Antibody Fv design against a DUF2564 family protein

Target sequence: MAEHSDTSWKNDHPSTLLSNSVQRADHAVKQAMSNPVETAIEQAYNSIEHTENALLHAEHQQENMDTVEQNKQQLERMKQQLREV

Starting Fv: VH: EVQLVESGPALVKPTQTLTLTCSFSGFSLSTPGTLDSWIRQPPGKALEWLALIENMGSSDYITYSSSLKTRLTISKDTSKSQVVLTMTNMDPVDTATYYCARGTRRGPRKGTGDPLWGRGTLVTVSS VL: QPVLTQPPSASGTPGQRVTISCSGSSSNDDIKLVSWYQQVPGTAPKLLIYGNNKRPSGVPDRFSGSKSATSASLAISGLQSEDEADYYCAATFKNQPTALVFGGGTKLTVL

A model of the two together, with the target as the first chain:
């Protein structure tokens, strides 16, 4: 049994957490677009909400704002895609 | 407890602008995928959808009834938990009960709350 | 703008099954998502069916919905006197998925 390394005490930068959240949300949105069942759609909306919270934290820190703005633009594209599902 | 309550004038004169407020309690106006809508019903007649806001966190998407688009504006004020409808150039044919409603495009999901309608507010447009 | 047409009235006796139709205007746009609402006179509408055929919690399973590309149907089995109400379909269309259209409503009488 592989023991999970607990990384909860690592101090991940808010812009990195945002980038990771955007990547997970993009995957969830693509899943809902290809197979629009209730659970896939719910997961896509939940991922968008999580990413919105990560964006708020990254904007509050005011660091790495070029990366933050790029992820914000990708998030907006994903929202548009999800609205078409 | 989640509630929606419409408020606004009961009587409006022709040509005036109607402003209606839908006050929300017990949930967020920012939850992605929730829709906040205005619908009206003239006495004894069918429901007519007017406008909606689709909430998507830091951005929102607005759709208006195509026949009334030039007269309608919908907005929200998250700090007051309110959604506001403005309808210009009122006419006696606009006499109706106006409802606000909360839902989702594809039905209820975990975290969005149950779909709800307000009790409605009657707006009479008369000289 | 798309139109949804319902019969203006329907009737049945207790225990029977009644269907209420909802037909889209014929042109080139298919129905995407359908919901159904019940309205007891003097009250706000209540959701009965969403996502074409799904019931919210608290709605009895004797209410059911179905949809084709051009039409939708609400079925009420085991008709009860409290089912006497106005019924509305509402739909989005594939080419206009963000705009909602209501049908004209059907007054159901339980005889």
């Amino acid at each position: 049994m592989a023991e999970h390394s607990d990384t909860s005490w690592k101090n991940d930068h808010p812009s990195t957490l945002l980038s990771n959240s955007v990547q997970r949300a993009d995957h969830a949105v693509k899943q809902a677009m290809s197979n629009p069942v209730e659970t896939a759609i719910e997961q896509a909306y939940n991922s968008i909400e999580h990413t919105e919270n990560a964006l708020l934290h990254a904007e509050h820190q005011q660091e790495n704002m070029d990366t933050v703005e790029q992820n914000k633009q990708q998030l907006e594209r994903m929202k548009q895609q999800l609205r078409e599902v | 407890e989640v509630q929606l309550v419409e408020s606004g004038p009961a009587l409006v004169k022709p040509t005036q602008t109607l402003t209606l407020t839908c006050s929300f309690s017990g949930f967020s106006l920012s939850t992605p995928g929730t829709l906040d809508s205005w619908i009206r019903q003239p006495p004894g007649k069918a429901l007519e959808w007017l406008a909606l806001i689709e909430n998507m966190g830091s951005s929102d998407y607005i759709t208006y009834s195509s026949s009334l688009k030039t007269r309608l504006t919908i907005s929200k004020d998250t700090s007051k938990s309110q959604v506001v409808l403005t309808m210009t150039n009122m006419d006696p044919v606009d006499t109706a009960t106006y409802y606000c409603a909360r839902g989702t495009r594809r039905g209820p999901r975990k975290g969005t709350g149950d779909p709800l309608w307000g009790r409605g507010t009657l707006v009479t447009v008369s000289s | 703008q798309p139109v949804l047409t319902q019969p203006p009235s329907a009737s049945g006796t207790p225990g029977q099954r009644v269907t209420i139709s909802c037909s889209g205007s014929s042109s080139n746009d298919d129905i995407k998502l359908v919901s159904w609402y019940q309205q007891v006179p003097g009250t706000a509408p209540k959701l009965l069916i969403y996502g074409n055929n799904k019931r919210p919690s608290g709605v009895p399973d004797r209410f059911s919905g179905s949809k084709s590309a051009t039409s939708a149907s609400l079925a009420i089995s085991g008709l009860q006197s409290e089912d006497e109400a106005d019924y509305y379909c509402a739909a989005t269309f594939k080419n206009q998925p963000t705009a909602l259209v209501f049908g004209g409503g059907t007054k159901l009488t339980v005889l």

The site lay on the target's helical stretches Glu38–Glu52 and Glu76–Glu84, plus the terminal Val85. Binder residues carry H: (heavy) or L: (light) and are numbered sequentially along each chain; unprefixed residues are the target's. All structures and binding effects here were computed, not measured. Each candidate was made from, and compared with, the best design so far, called the reference.

Candidate 1. L:K54S shortened a CDR-L2 lysine that only grazed Glu38. Predicted affinity fell sharply, and no reliable pose emerged. Lost attraction to the acidic helix may have contributed, but so slight a contact does not explain the drop.

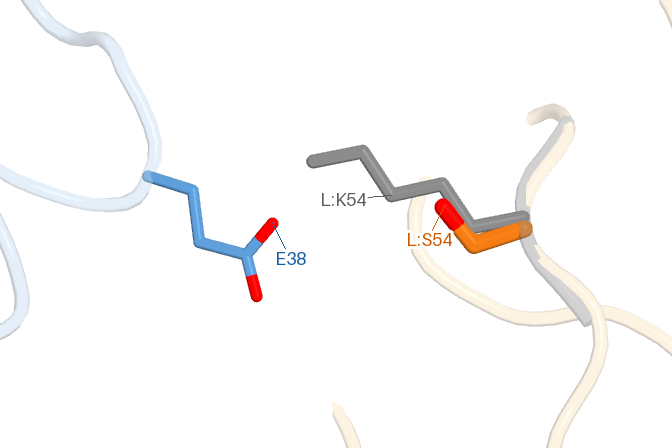
L:K54S beside Glu38, with the old side chain gray, the new one orange and the target blue. These views use one predicted model apiece and draw its polar contacts as dashes; the discussion ignores those that don't recur across predictions.

Candidate 2. H:P32R/H:R109V/L:K54R replaced the CDR-H1 proline resting on Ile48 and Glu49, the CDR-H3 arginine against Glu42 and Tyr45, and the lysine near Glu38. The candidate badly underperformed in silico. Its placement was uncertain, and no single edit could be blamed.

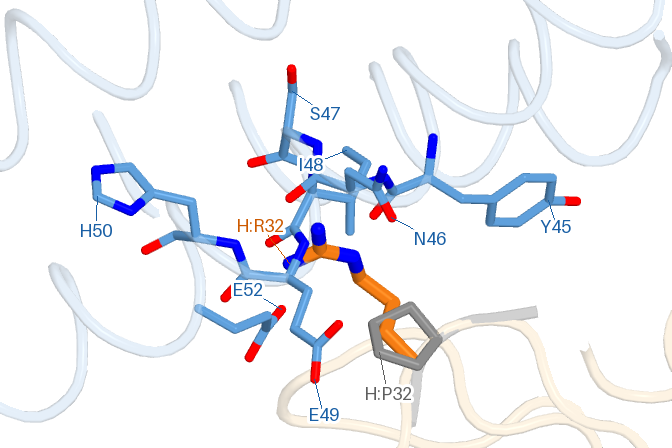
H:P32R near Tyr45, Ile48, Glu49 and Glu52.

Candidate 3. In H:G33L/H:E54R/H:R106P, the glycine had brushed Tyr45 and the CDR-H2 glutamate had formed a salt bridge with Arg83. The arginine had lain against Ile41 and Val85, hydrogen bonding to the latter's backbone. A much weaker binder was expected. No dependable pose was found; placing a positive charge opposite Arg83 was one plausible cause.

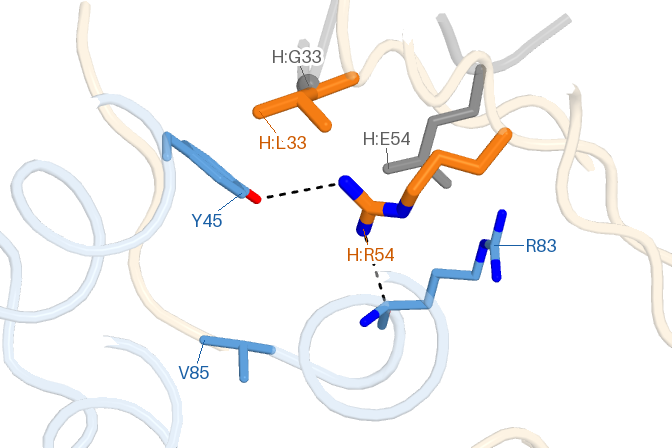
H:E54R and H:G33L with Tyr45, Arg83 and Val85.

Candidate 4. H:S58A/H:R105Y/H:K110S altered a serine hydrogen bonded to Glu52 and Lys79, an arginine close to the like charge of Arg83, and a lysine skimming Glu42. These edits were expected to reduce affinity greatly, and the complex could not be modelled with confidence. Losing the hydroxyl and two positive charges may have outweighed any relief of repulsion.

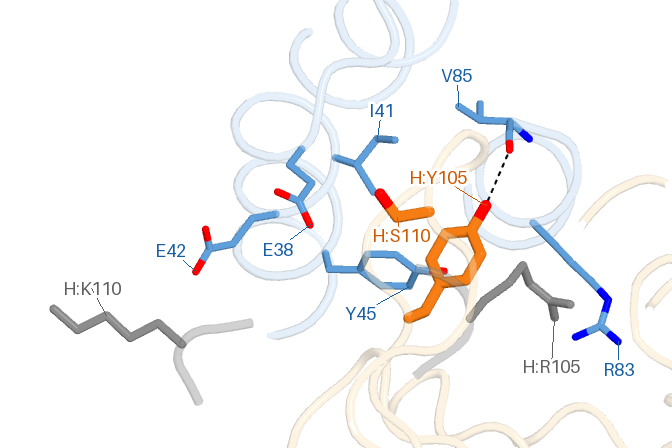
H:R105Y and H:K110S with Glu42, Tyr45, Arg83 and Val85.

Candidate 5. H:E54R/H:R105T/L:Y50N changed the salt-bridge partner of Arg83, the arginine near it, and a framework tyrosine just touching Glu38. Predicted affinity fell steeply, with no trustworthy pose. The charge reversal shared with candidate 3 was again suspect, though never tested alone.

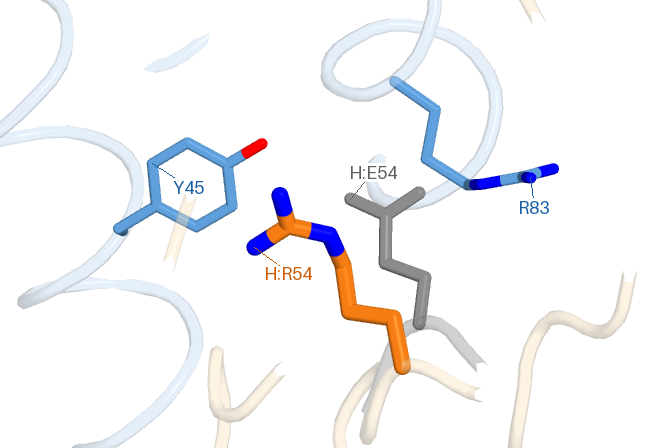
H:E54R with Tyr45 and Arg83.

Candidate 6. H:M56F replaced a CDR-H2 methionine that lay against Tyr45 and Lys79 and made a backbone hydrogen bond to Lys79. It underperformed in silico. The ring additionally reached Ile48 and Arg83, and H:Glu54 gained a bond to Tyr45. However, the Arg83 salt bridge disappeared, as did the bonds from this backbone and H:Ser58 to Lys79. The extra packing apparently did not repay those losses.

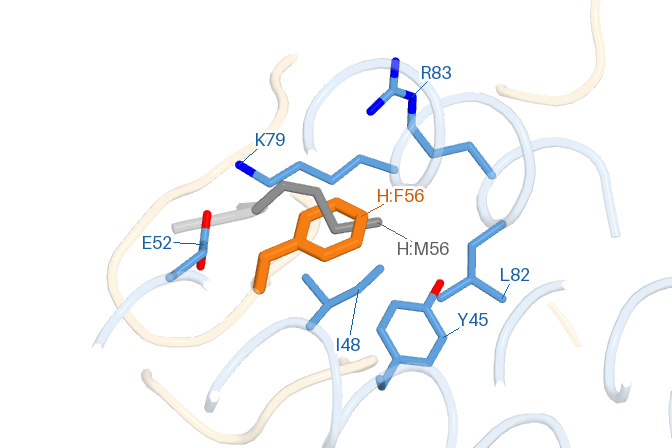
H:M56F among Tyr45, Ile48, Lys79 and Arg83.

Candidate 7. H:L29P/H:P32F/H:P108Y changed a leucine with no steady contact, the proline on Ile48 and Glu49, and a proline grazing Glu38. Predicted affinity rose, and this became the reference. H:Phe32 extended the packing to Tyr45, while the other new residues made little or no contact. H:Glu54 bonded to Tyr45 and H:Arg105 to the Val85 backbone, though H:Tyr61 lost Glu76 and Gln80. Better coverage of Tyr45 may have helped, but no edit was isolated.

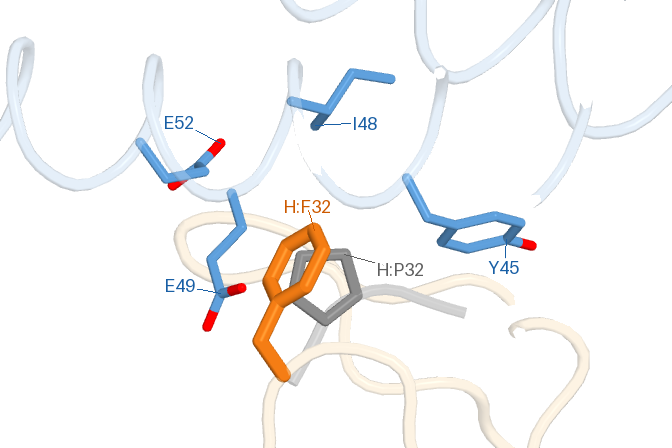
H:P32F with Tyr45, Ile48, Glu49 and Glu52.

Candidate 8. H:F32Y/H:R105M/L:K32V altered the new phenylalanine, the arginine now against Tyr45, and a CDR-L1 lysine. Both basic residues had hydrogen bonded to the Val85 backbone. The candidate was expected to be a far weaker binder and had no reliable pose. Methionine and valine side chains cannot donate such bonds, which probably mattered.

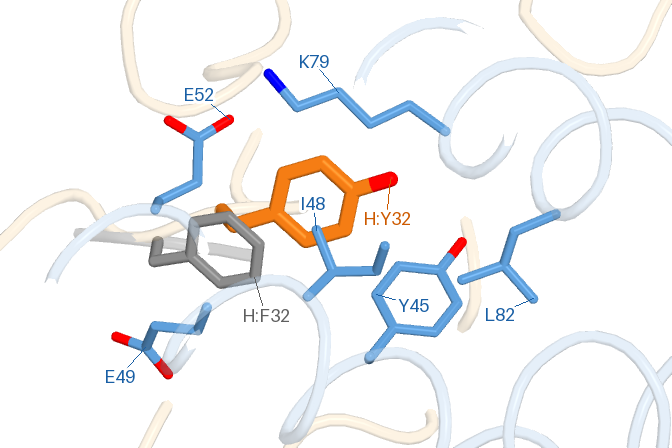
H:F32Y near Tyr45, Ile48 and Glu49.

Candidate 9. H:Y61D/H:R106H/L:P97D replaced a tyrosine against Arg83, a CDR-L3 proline against Glu84, and an arginine that touched Tyr45, bonded to Asn46 and paired with Glu49. The set was expected to reduce affinity. In a shifted pose, H:Asp61 formed a salt bridge with Arg83, H:His106 met Ile41, Tyr45 and Leu82, and L:Asp97 had no lasting partner. Losing the Glu49 pairing and adding acid near Glu84 may have cost more than the new bridge supplied.

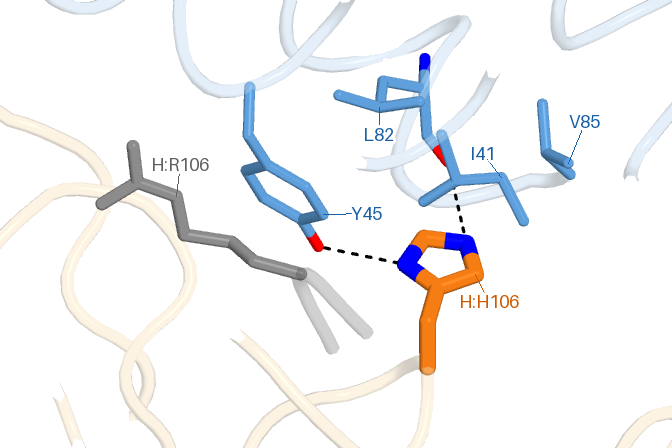
H:R106H with Ile41, Tyr45, Leu82 and Val85.

Candidate 10. H:E54D/H:G107I/H:R109G changed the glutamate bonded to Tyr45, a glycine without steady contact, and an arginine paired with Glu42. Predicted affinity held about level, and the reference stayed. H:Asp54 paired with Arg83, H:Ile107 brushed Glu38 and Glu42, and H:Tyr61 regained contacts. These gains perhaps offset the lost bonds to Tyr45, Glu42 and Val85.

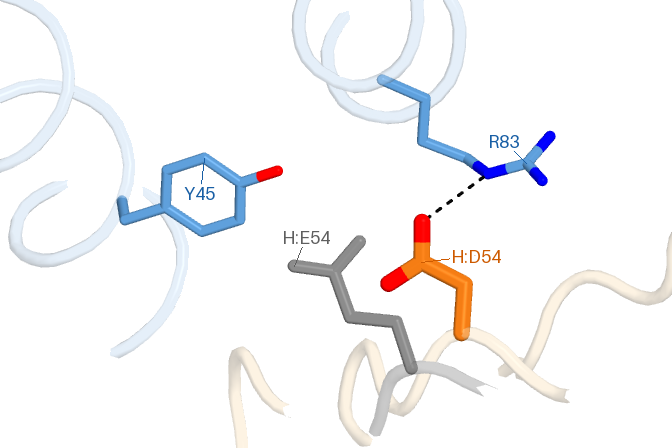
H:E54D with Tyr45 and Arg83.

Candidate 11. L:L33R replaced a CDR-L1 leucine that had no steady target contact. It outperformed the reference in silico and took its place. The arginine hydrogen bonded to the Val85 backbone as L:Lys32 gave up that bond, and H:Ser58 lost its bond to Lys79. A long, positive donor probably suited the target's acidic end better than leucine.

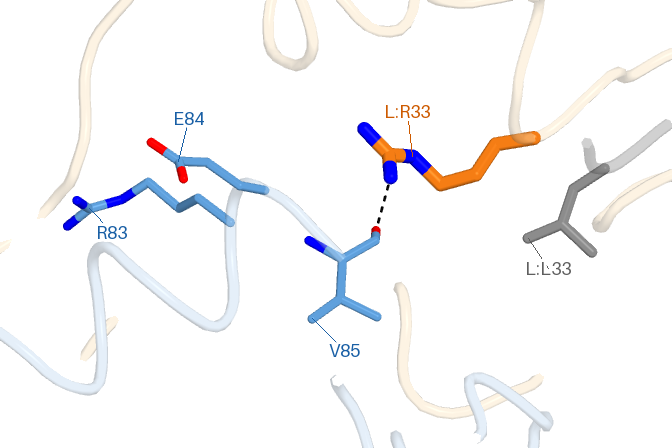
L:L33R beside Arg83, Glu84 and Val85.

Candidate 12. H:G57P changed a CDR-H2 glycine in faint contact with Glu52. Predicted affinity fell heavily. The proline settled against Tyr45, Ile48 and Glu49, but the pose moved. H:Phe32 left Ile48, and the backbone bonds from H:Met56 to Lys79 and H:Ser58 to Glu52 broke. The loop likely needed glycine's small size or backbone freedom.

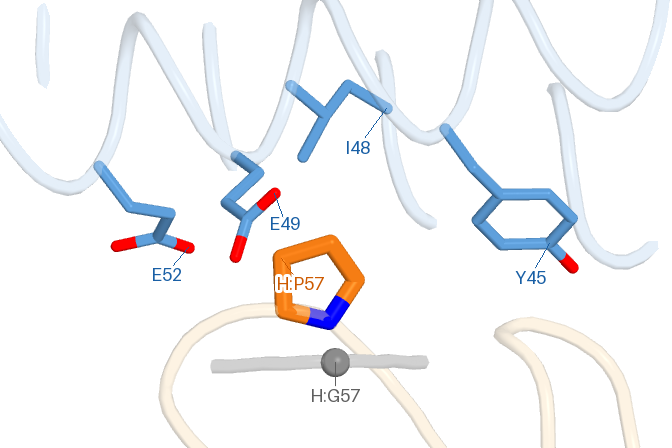
H:G57P with Tyr45, Ile48, Glu49 and Glu52.

Candidate 13. H:F32S removed the ring lying across Tyr45, Ile48 and Glu49. Predicted affinity was essentially unchanged, and the edit was not kept. Serine touched and hydrogen bonded to Glu49, while the H:Glu54–Arg83 bridge and H:Ser58–Lys79 bond returned. Polar contacts could apparently substitute for the ring's packing.

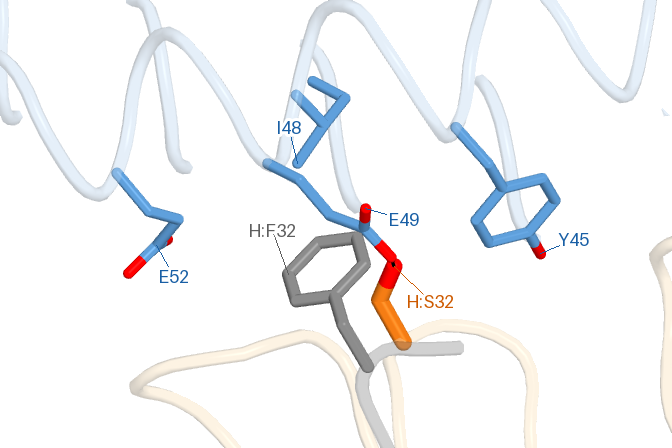
H:F32S with Tyr45, Ile48, Glu49 and Glu52.

Candidate 14. H:R105W replaced the arginine that lay on Tyr45 and bonded to the Leu82 and Val85 backbones. A weaker binder was expected. Tryptophan rested on Ile41, Glu42 and Tyr45 without those bonds, and H:Arg106 lost its Tyr45 packing. This single edit suggested that arginine's charge and hydrogen bonding were worth more here than bulk.

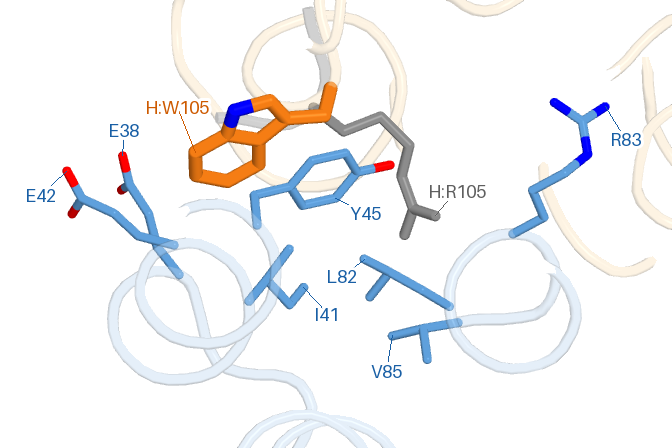
H:R105W with Ile41, Glu42, Tyr45, Leu82 and Val85.

Candidate 15. H:F32V/H:G57E/H:R105L altered the ring on Tyr45, Ile48 and Glu49, the glycine beside Glu52, and the same backbone-binding arginine. The candidate underperformed severely in silico, leaving no credible pose. The latter two positions had already resisted single edits, and the new glutamate may also have repelled Glu52.

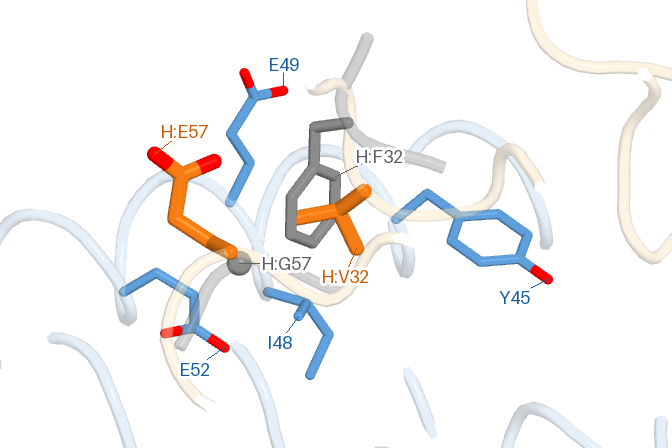
H:F32V and H:G57E with Tyr45, Ile48, Glu49 and Glu52.

Candidate 16. H:M56F/H:T112S/L:N28K changed the methionine on Tyr45 and Lys79, plus two residues without steady contacts. The combination was expected to enhance affinity and became the reference. H:Phe56 lay against Tyr45, Lys79 and Arg83, while the other two still had no steady partner. Unlike in candidate 6, the backbone bond to Lys79 survived and H:Glu54 paired with Arg83. The ring's value may therefore have depended on its surroundings, though the accompanying edits could also account for the gain.

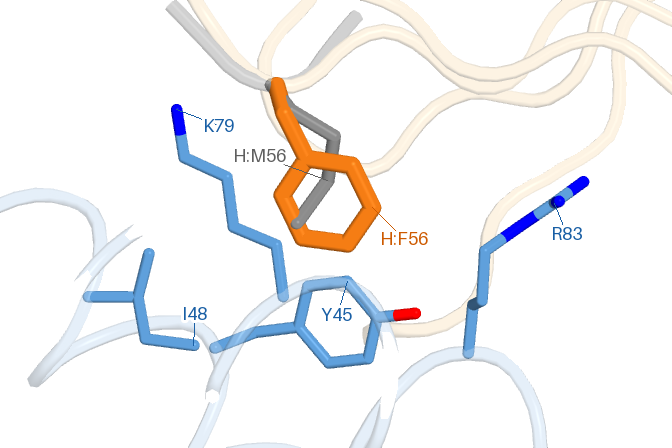
H:M56F with Tyr45, Ile48, Lys79 and Arg83.

Candidate 17. H:F32K/H:G33Y/L:K32W replaced the CDR-H1 ring on Tyr45, Ile48 and Glu49, the glycine grazing Tyr45, and a lysine bonded to the Glu84 backbone. Predicted affinity fell. H:Tyr33 covered Tyr45 and bonded to Glu49, but H:Lys32 found no steady partner and L:Trp32 only skimmed Glu84. Bonds from H:Ser30 to Glu49, H:Glu54 to Tyr45 and H:Phe56 to Lys79 also vanished, probably outweighing the new contacts.

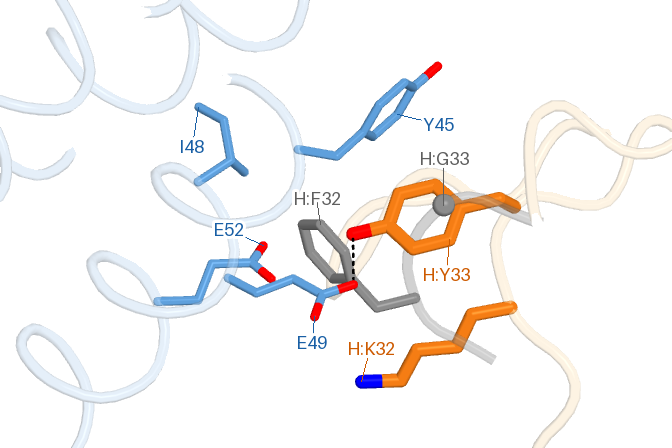
H:F32K and H:G33Y with Tyr45, Ile48, Glu49 and Glu52.

Candidate 16 was the best overall, carrying H:L29P/H:P32F/H:M56F/H:P108Y/H:T112S/L:N28K/L:L33R. Its interface was confidently modelled, and it was expected to be a much stronger binder than the start.

Final Fv: VH: EVQLVESGPALVKPTQTLTLTCSFSGFSPSTFGTLDSWIRQPPGKALEWLALIENFGSSDYITYSSSLKTRLTISKDTSKSQVVLTMTNMDPVDTATYYCARGTRRGYRKGSGDPLWGRGTLVTVSS VL: QPVLTQPPSASGTPGQRVTISCSGSSSKDDIKRVSWYQQVPGTAPKLLIYGNNKRPSGVPDRFSGSKSATSASLAISGLQSEDEADYYCAATFKNQPTALVFGGGTKLTVL

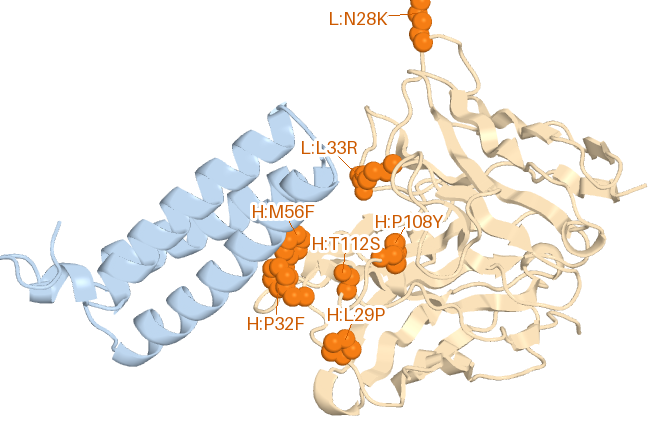
The final complex, with the target pale blue, the binder pale orange and side chains changed from the start as orange spheres.

The predictions favored packing around Tyr45 together with a network of polar bonds. H:Phe32 and H:Phe56 supplied the packing, although serine did about as well at H:32, and phenylalanine at H:56 was favored only in combination. CDR-H2 carried much of the network: an acid at H:54 faced Arg83, glycine stayed at H:57, and H:Ser58, H:Ser59 and H:Tyr61 together engaged Glu52, Glu76 and Lys79.

Long, basic donors suited the exposed backbone at the target's end, with the clearest support for H:Arg105 and L:Arg33, alongside L:Lys32. Positive side chains also faced the acidic helix, with H:Arg106 at Glu49, L:Lys54 at Glu38 and the seemingly more dispensable H:Arg109 at Glu42. The predictions argued against serine at L:54, proline at H:57, uncharged replacements at H:105 and, less directly, arginine at H:54. They generally disfavored extra packing that came at the expense of backbone hydrogen bonds.